The binder covers a mostly helical surface of a phage tail assembly protein from Enterobacteriaceae, where charged side chains surround patches of nonpolar ones.

Target sequence: MSFPDNKIEITLDFPYTTLAGVEIEKIVMRSPTVRDRLLRKKDKRDDMEADIHMIANMCGLESEDLMNMEGCDYLRLERQFNVFLTPVIARKKAKS

Starting binder, a nanobody: EVQLVESGGGLVQAGGSLRLSCVASGITVSTSALAWYRQPPGNERDWVATIDRFEILYADSVKGRFTVSRDNAKNTLYLQMNSLEPEDTATYYCWDLRRDIWGQGTLVTVSS

In silico complex, binder last:
Amino acid sequence: MSFPDNKIEITLDFPYTTLAGVEIEKIVMRSPTVRDRLLRKKDKRDDMEADIHMIANMCGLESEDLMNMEGCDYLRLERQFNVFLTPVIARKKAKS
Amino acid sequence: EVQLVESGGGLVQAGGSLRLSCVASGITVSTSALAWYRQPPGNERDWVATIDRFEILYADSVKGRFTVSRDNAKNTLYLQMNSLEPEDTATYYCWDLRRDIWGQGTLVTVSS
């Protein structure tokens, strides 16, 4: 019996240092749960802020920890979030 | 308030074509992650295609026959369905992935 992966490691193209002084080179991003989806739907913030908050949480980080991330690396996280919401077969294609 | 409204469904002969529309309000289609799903009568919803600002993905069952596109000026998502088969009969929905908002659906019936 085999289960699909519910998390993925992403090595950043542009490692950076958070405002708290933590160096970030790799991100481990989990797939969203039903709770994450419900919280996103109820989030009253601007769409970009709400997306960043959800994505940060899926990475085990706070929104502030993403503020120094290069935009191109953030877009890779955003893409991966969309992939997690597609069927498993489509995820394999997007990974490759 | 975000709203998605599908239209363009109807009765079509096998082998025919049909274009569905999903008009969005409260979001910008060109930057949103959107999907087409379909629910055959008496069955669960099946994924058809996903479009976001990075790529378009299709289910194997529709690849080569269906094409997703956007019209940014009309804030509308399209599904062009060609070479329709009776098994394509379903209610078709558009879906906003991140906000988990569904349209009301449009019925497509493909007669043999």

All structures and binding effects here are computed, not measured. Numbering runs sequentially along each chain, without an antibody scheme. Each step mutates the template, the best binder so far.

How does Phe54→Tyr + Glu55→Gly + Leu97→Ile change affinity? In the CDR2 loop, Phe54 rests on target Leu75, Glu78 and Arg79, and Glu55 pairs with that arginine. In CDR3, Leu97 touches target Leu85 and makes a backbone hydrogen bond to Arg37. Predicted affinity falls. No reliable pose emerges, and no single mutation can be blamed.

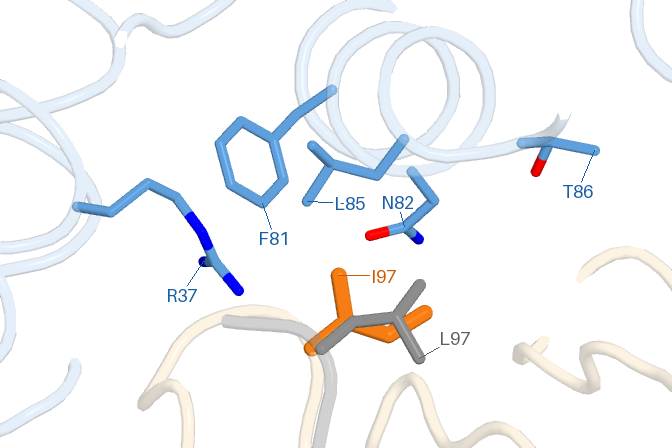
Leu97→Ile near target Arg37 and Leu85, with the old side chain gray, the new orange and the target's blue. Throughout, dashed lines are the polar contacts of just the one model drawn; some don't hold up in repeat predictions, and the text doesn't count them.

Does Glu55→Tyr + Arg98→Lys hurt binding? Glu55 pairs with target Arg79, while CDR3's Arg98 forms salt bridges with target Asp51 and Glu78, touches Phe81 and hydrogen-bonds to Arg37 and Asn82. Yes, modelled binding suffers. Both mutations alter salt-bridging residues, but the pose is too uncertain to reveal the cause.

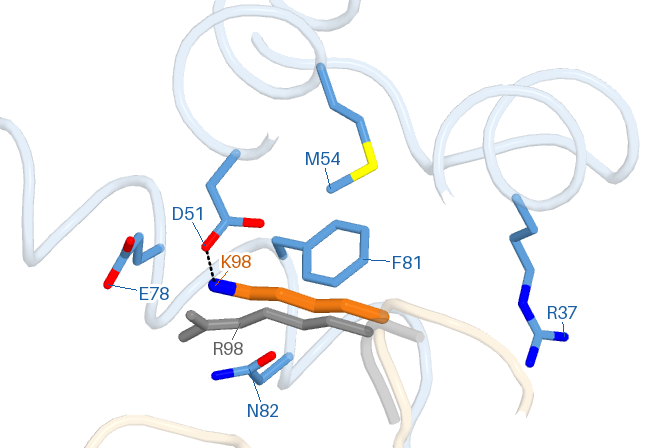
Arg98→Lys near target Asp51 and Glu78.

Would Ala33→Leu, in CDR1 against target Asn82, be an upgrade? Yes, a predicted upgrade, and it becomes the template. Leucine keeps that contact and reaches target Leu85, probably burying more nonpolar surface.

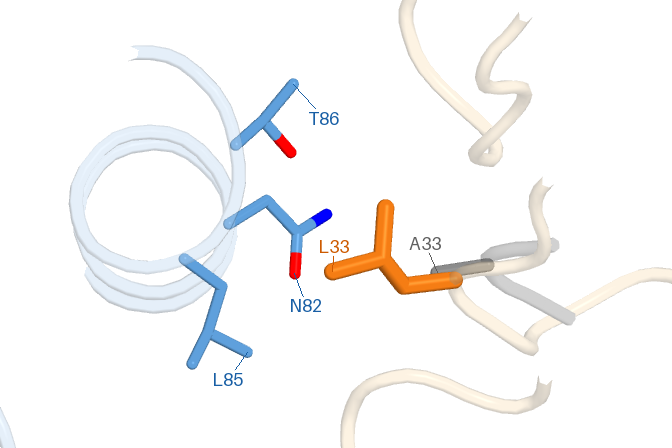
Ala33→Leu beside target Asn82 and Leu85.

What happens with Phe54→Gly + Leu97→Thr? The old residues cover target Leu75, Glu78, Arg79 and Leu85. Computed binding drops sharply, leaving no dependable pose. Removing a ring and shortening a leucine plausibly sacrifices packing in both loops.

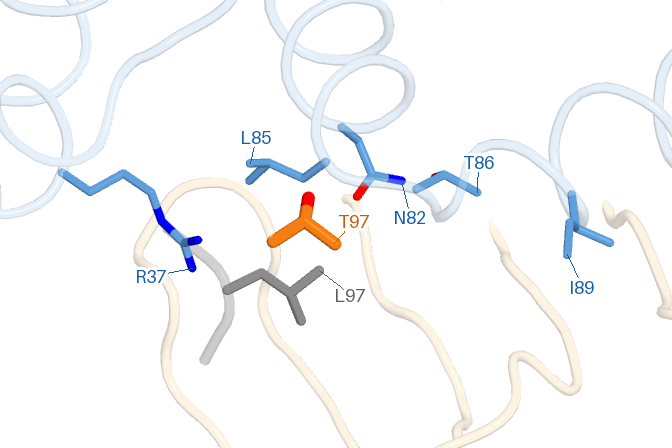
Leu97→Thr near target Arg37 and Leu85.

Which way does Trp95→Gln + Arg98→Lys move binding? CDR3's Trp95 grazes target Arg37, and Arg98 engages target Asp51, Glu78, Phe81, Asn82 and Leu85. Upward, in the prediction, and both mutations are kept. Gln95 makes no lasting contact. Lys98 retains the Asp51 salt bridge but loses Glu78 and Asn82 and approaches the target's positive Arg40. These contacts do not explain the gain.

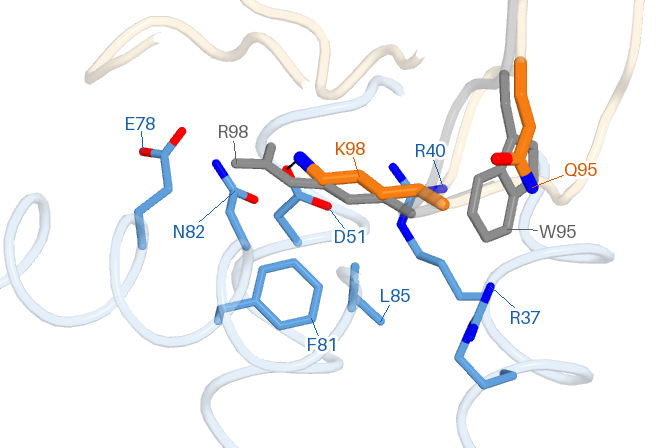
Trp95→Gln + Arg98→Lys with target Arg37, Arg40 and Asp51.

How does Ile27→Phe + Glu55→Pro rank against the template? CDR1's Ile27 has no stable partner, and Glu55 pairs with target Arg79. The variant ranks far below the template in predicted binding. The pose is unresolved, but proline restricts the backbone and may distort CDR2.

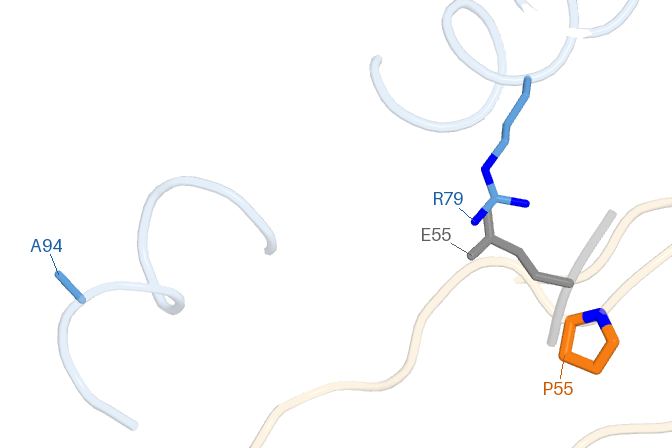
Glu55→Pro with target Arg79 and Ala94.

What does Leu33→Ala + Leu97→Ile + Lys98→Arg do to affinity? Leu33 touches target Asn82 and Leu85, Leu97 meets target Arg37 and Thr86, and Lys98 pairs with target Asp51. Affinity is expected to drop. Arg98 regains target Glu78 and Asn82, and Ile97 reaches Asn82 and Leu85, but Ala33 only brushes Asn82. Its lost packing may contribute, though the effects are inseparable.

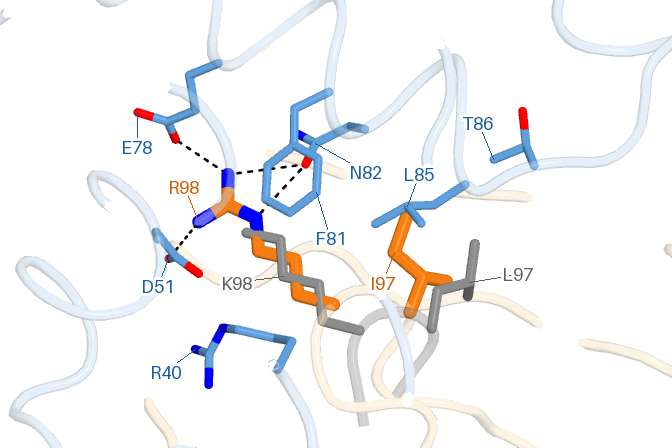
Leu97→Ile + Lys98→Arg with target Asp51, Glu78 and Leu85.

Is Lys98→Val harmful? The lysine pairs with target Asp51 and lies against Arg40, Phe81 and Leu85. Yes, predicted binding suffers badly. No trustworthy pose results. Short, uncharged valine cannot form the salt bridge, which suggests that this site needs reach and positive charge.

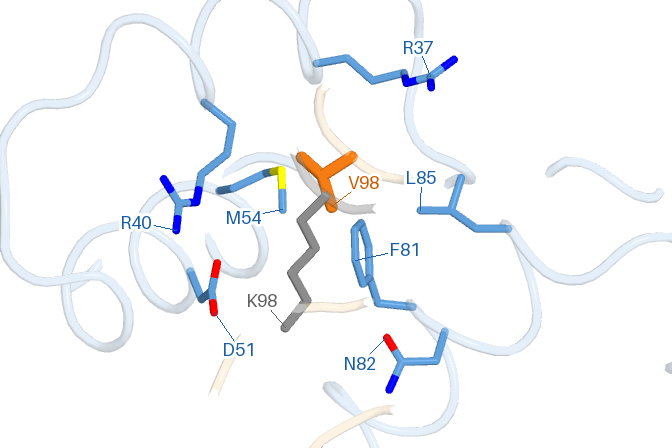
Lys98→Val near target Asp51 and Phe81.

Suppose Arg53→Trp replaces the CDR2 partner of target Glu78: is that an improvement? No, it is a large predicted downgrade. The binder cannot be placed reliably, and the likely cost is trading a charge pair for a bulky neutral ring.

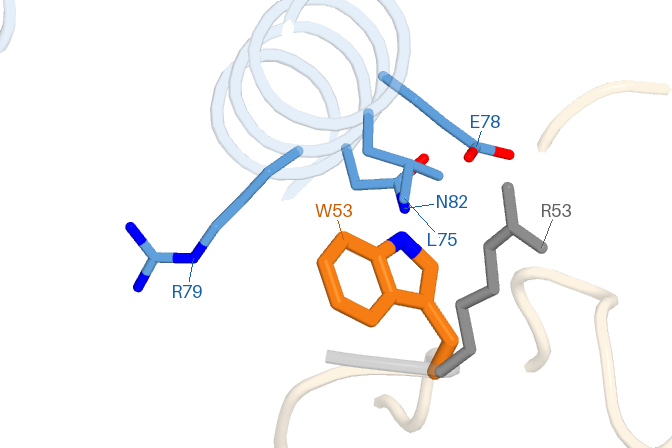
Arg53→Trp near target Glu78 and Arg79.

What follows from Ser32→Ala + Asp100→Ser, at CDR1 and CDR3 positions with no persistent contact in the template? Computed binding increases, and both carry forward. Ala32 still has no partner, and Ser100 skims target Arg37 and Lys41. Such faint contacts offer no clear explanation.

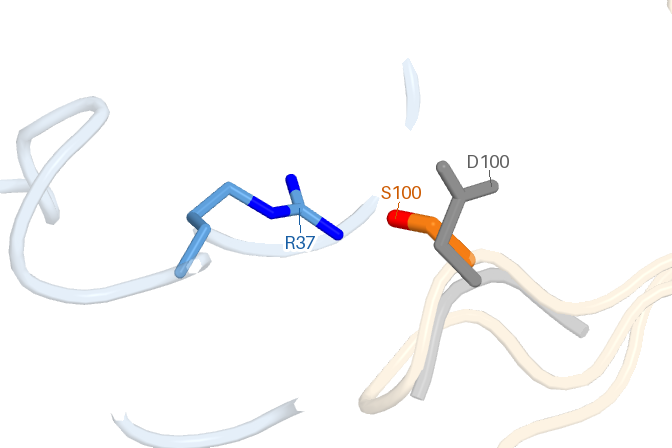
Asp100→Ser beside target Arg37.

In which direction does Leu33→Ala + Asp52→Asn + Glu55→Phe shift binding? Leu33 touches target Asn82 and Leu85, CDR2's Asp52 hydrogen-bonds to that asparagine, and Glu55 pairs with target Arg79. Predicted binding improves, giving a new template. Ala33 makes only light contact and Asn52 packs without the hydrogen bond, but Phe55 spreads over target Arg79, Asn82, Val83 and Ala94. That broad packing may outweigh the lost salt bridge, although no variant isolates it.

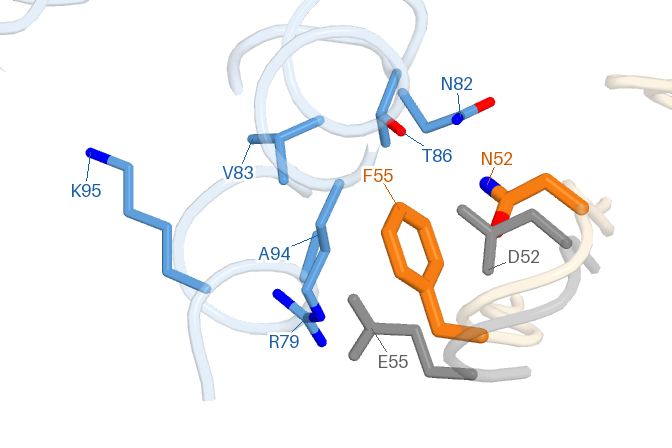
Asp52→Asn + Glu55→Phe with target Arg79, Asn82, Val83 and Ala94.

Where does Phe54→Ile rank, replacing the ring on target Leu75, Glu78, Arg79 and Asn82? Far below the template in modelled binding. The pose shifts, Ile54 finds no stable partner, and the binder's Phe55 loses target Arg79. A branched side chain apparently cannot stand in for the flat ring.

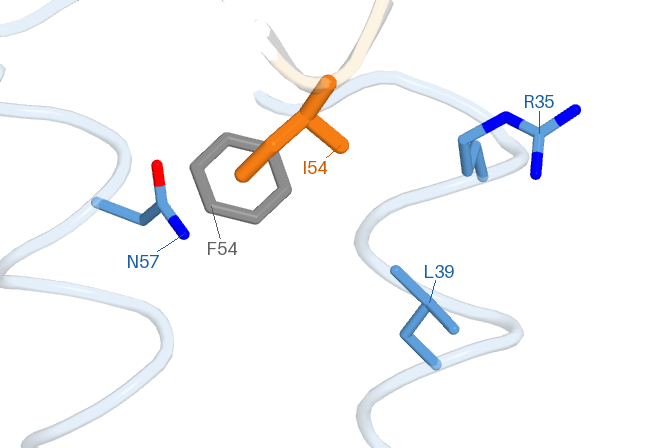
Phe54→Ile, with the old binder laid onto the new pose, near target Arg35, Leu39 and Asn57.

How does affinity respond to Phe55→Gly + Leu57→Asp? Phe55 covers target Arg79, Asn82, Val83 and Ala94, and its CDR2 neighbour Leu57 touches target Lys93 and Ala94. Predicted affinity falls. Neither replacement holds a contact, so lost nonpolar packing is the likely cause.

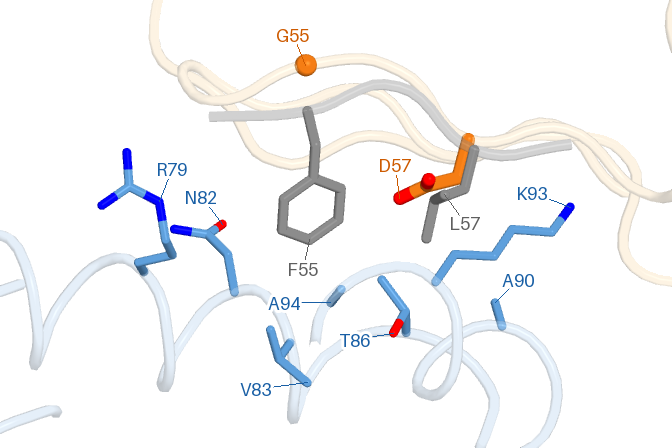
Phe55→Gly + Leu57→Asp with target Val83, Lys93 and Ala94.

Does Arg53→Tyr + Phe55→His cost any binding? Arg53 pairs with target Glu78, and Phe55 covers the patch around target Val83. Yes, the computed loss is large, with no settled pose. Losing the salt bridge may matter again, and histidine is smaller and more polar than phenylalanine.

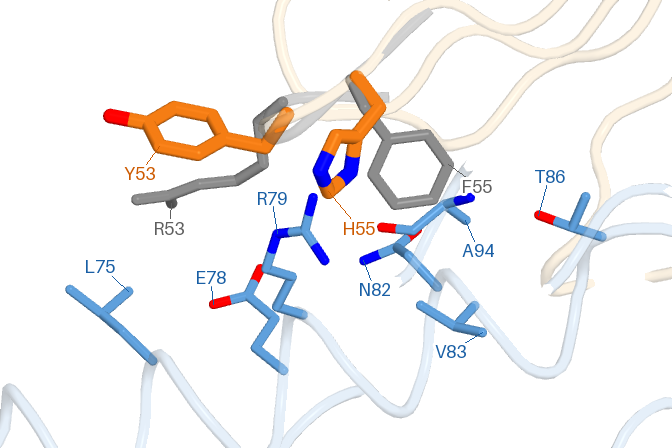
Arg53→Tyr + Phe55→His, overlaid on the earlier pose, with target Glu78, Arg79 and Val83.

Would Asn52→Phe, at a position touching target Asn82, be a change for the better? No, predicted binding is much weaker. Without a reliable pose, crowding by the larger ring is only a plausible guess.

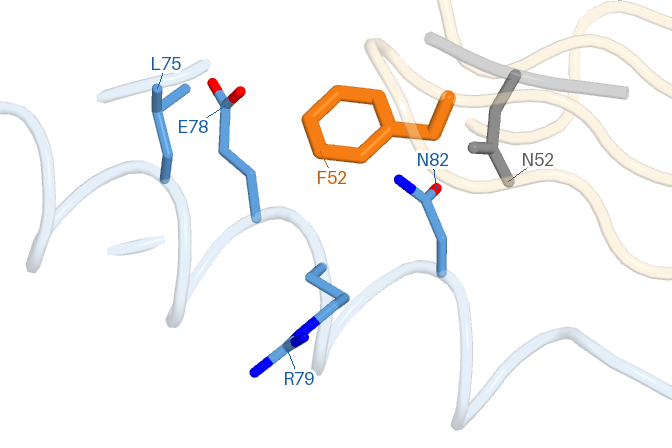
Asn52→Phe near target Arg79 and Asn82.

What becomes of binding with Phe54→Glu? The ring lies across target Leu75, Glu78, Arg79 and Asn82. Modelled binding decreases. Glu54 forms a salt bridge with target Arg79, but it sits near the negative Glu78 and no longer reaches Leu75 or Asn82. The binder's Tyr58 also gains a backbone hydrogen bond to target Lys93. The new bonds apparently cannot make up for the repulsion and the lost packing.

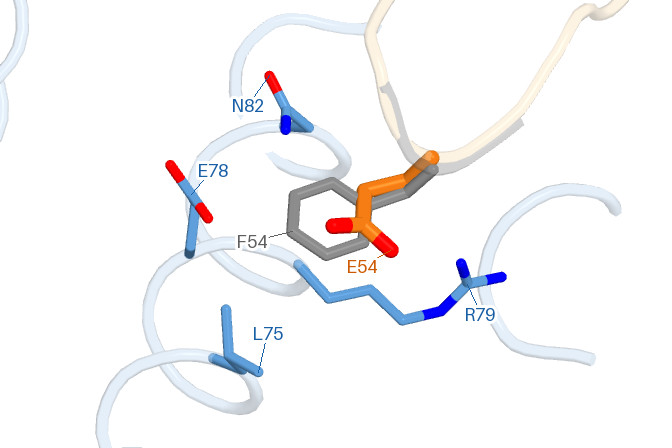
Phe54→Glu with target Leu75, Glu78, Arg79 and Asn82.

Which way does Asn52→Leu + Leu97→Tyr take binding? Asn52 meets target Asn82, and Leu97 meets target Arg37 and Leu85. Steeply downward, in the prediction, and the pose is uncertain. Lost polarity at binder position 52 or extra bulk at 97 could be responsible.

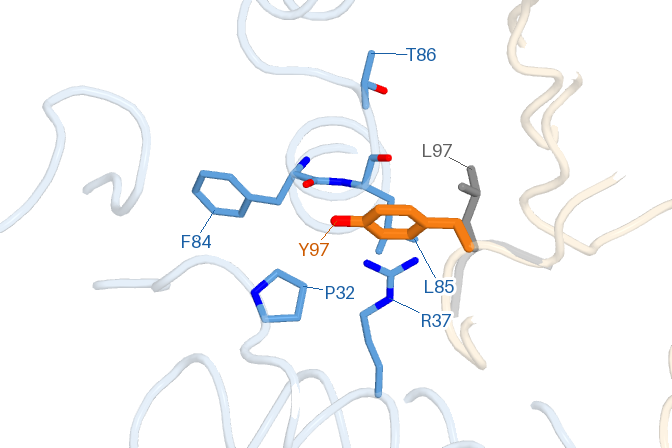
Leu97→Tyr, overlaid on the earlier pose, with target Arg37, Phe84 and Leu85.

How does Ala33→Asn + Phe54→Asp + Leu97→Asp compare with the template? Ala33 grazes target Asn82 and Leu85, Phe54 rests on target Leu75, Glu78, Arg79 and Asn82, and Leu97 meets target Arg37 and Leu85. The variant ranks far lower in computed binding and cannot be placed with confidence. Three nonpolar side chains become polar or charged, which probably costs packing and makes them harder to bury, though the share of each is unknown.

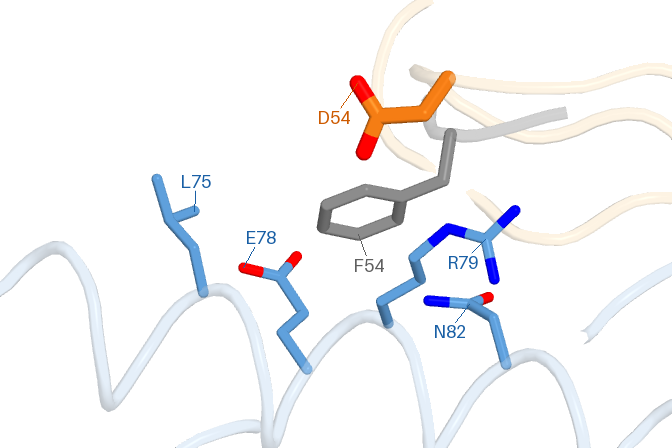
Phe54→Asp, overlaid on the earlier pose, with target Leu75, Glu78 and Arg79.

The best design overall carries Ser32→Ala + Asp52→Asn + Glu55→Phe + Trp95→Gln + Arg98→Lys + Asp100→Ser, with position 33 back at its original alanine. It is predicted to bind far better than the starting nanobody, and its interface is modelled with confidence.

Final binder: EVQLVESGGGLVQAGGSLRLSCVASGITVSTAALAWYRQPPGNERDWVATINRFFILYADSVKGRFTVSRDNAKNTLYLQMNSLEPEDTATYYCQDLKRSIWGQGTLVTVSS

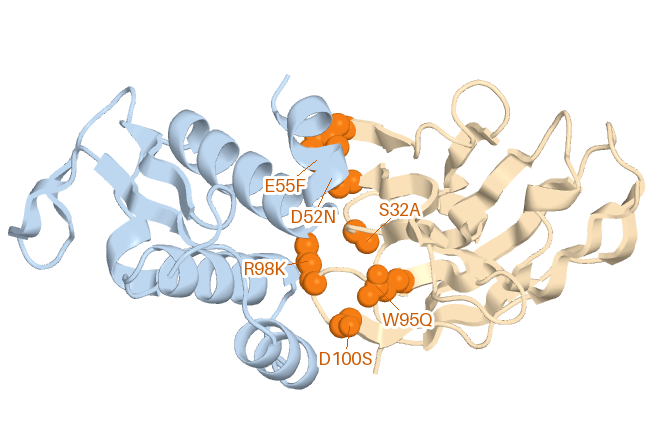
The whole final complex, with the target pale blue, the binder pale orange and the side chains that differ from the start as orange spheres.

The predictions favor a binder whose CDR2 lies along the target helix that bears Glu78, Arg79 and Asn82. They prefer a small polar residue at binder position 52, an arginine at 53 to pair with target Glu78, and a phenylalanine at 54 to cover target Leu75 and its neighbours. The binder's Phe55 and Leu57 extend the nonpolar contact toward target Val83 and Ala94, although the evidence for both comes from combined mutations.

In CDR3, the predictions favor leucine at 97, against target Leu85 and with a backbone hydrogen bond to Arg37, and a long positive side chain at 98 to reach target Asp51. The binder's Arg99 pairs with target Asp47, while in the framework Trp47 covers target Pro87 and Ala90 and Asp60 pairs with target Lys93. No step tests those three binder positions.

The choices to avoid, by the same predictions, are a bulky ring at binder position 52, an aromatic in place of Arg53, the loss of the ring at 54 and a short neutral residue at 98. Glycine or proline at 55 and replacements for Leu97 also look unfavorable, though they appear only alongside other mutations.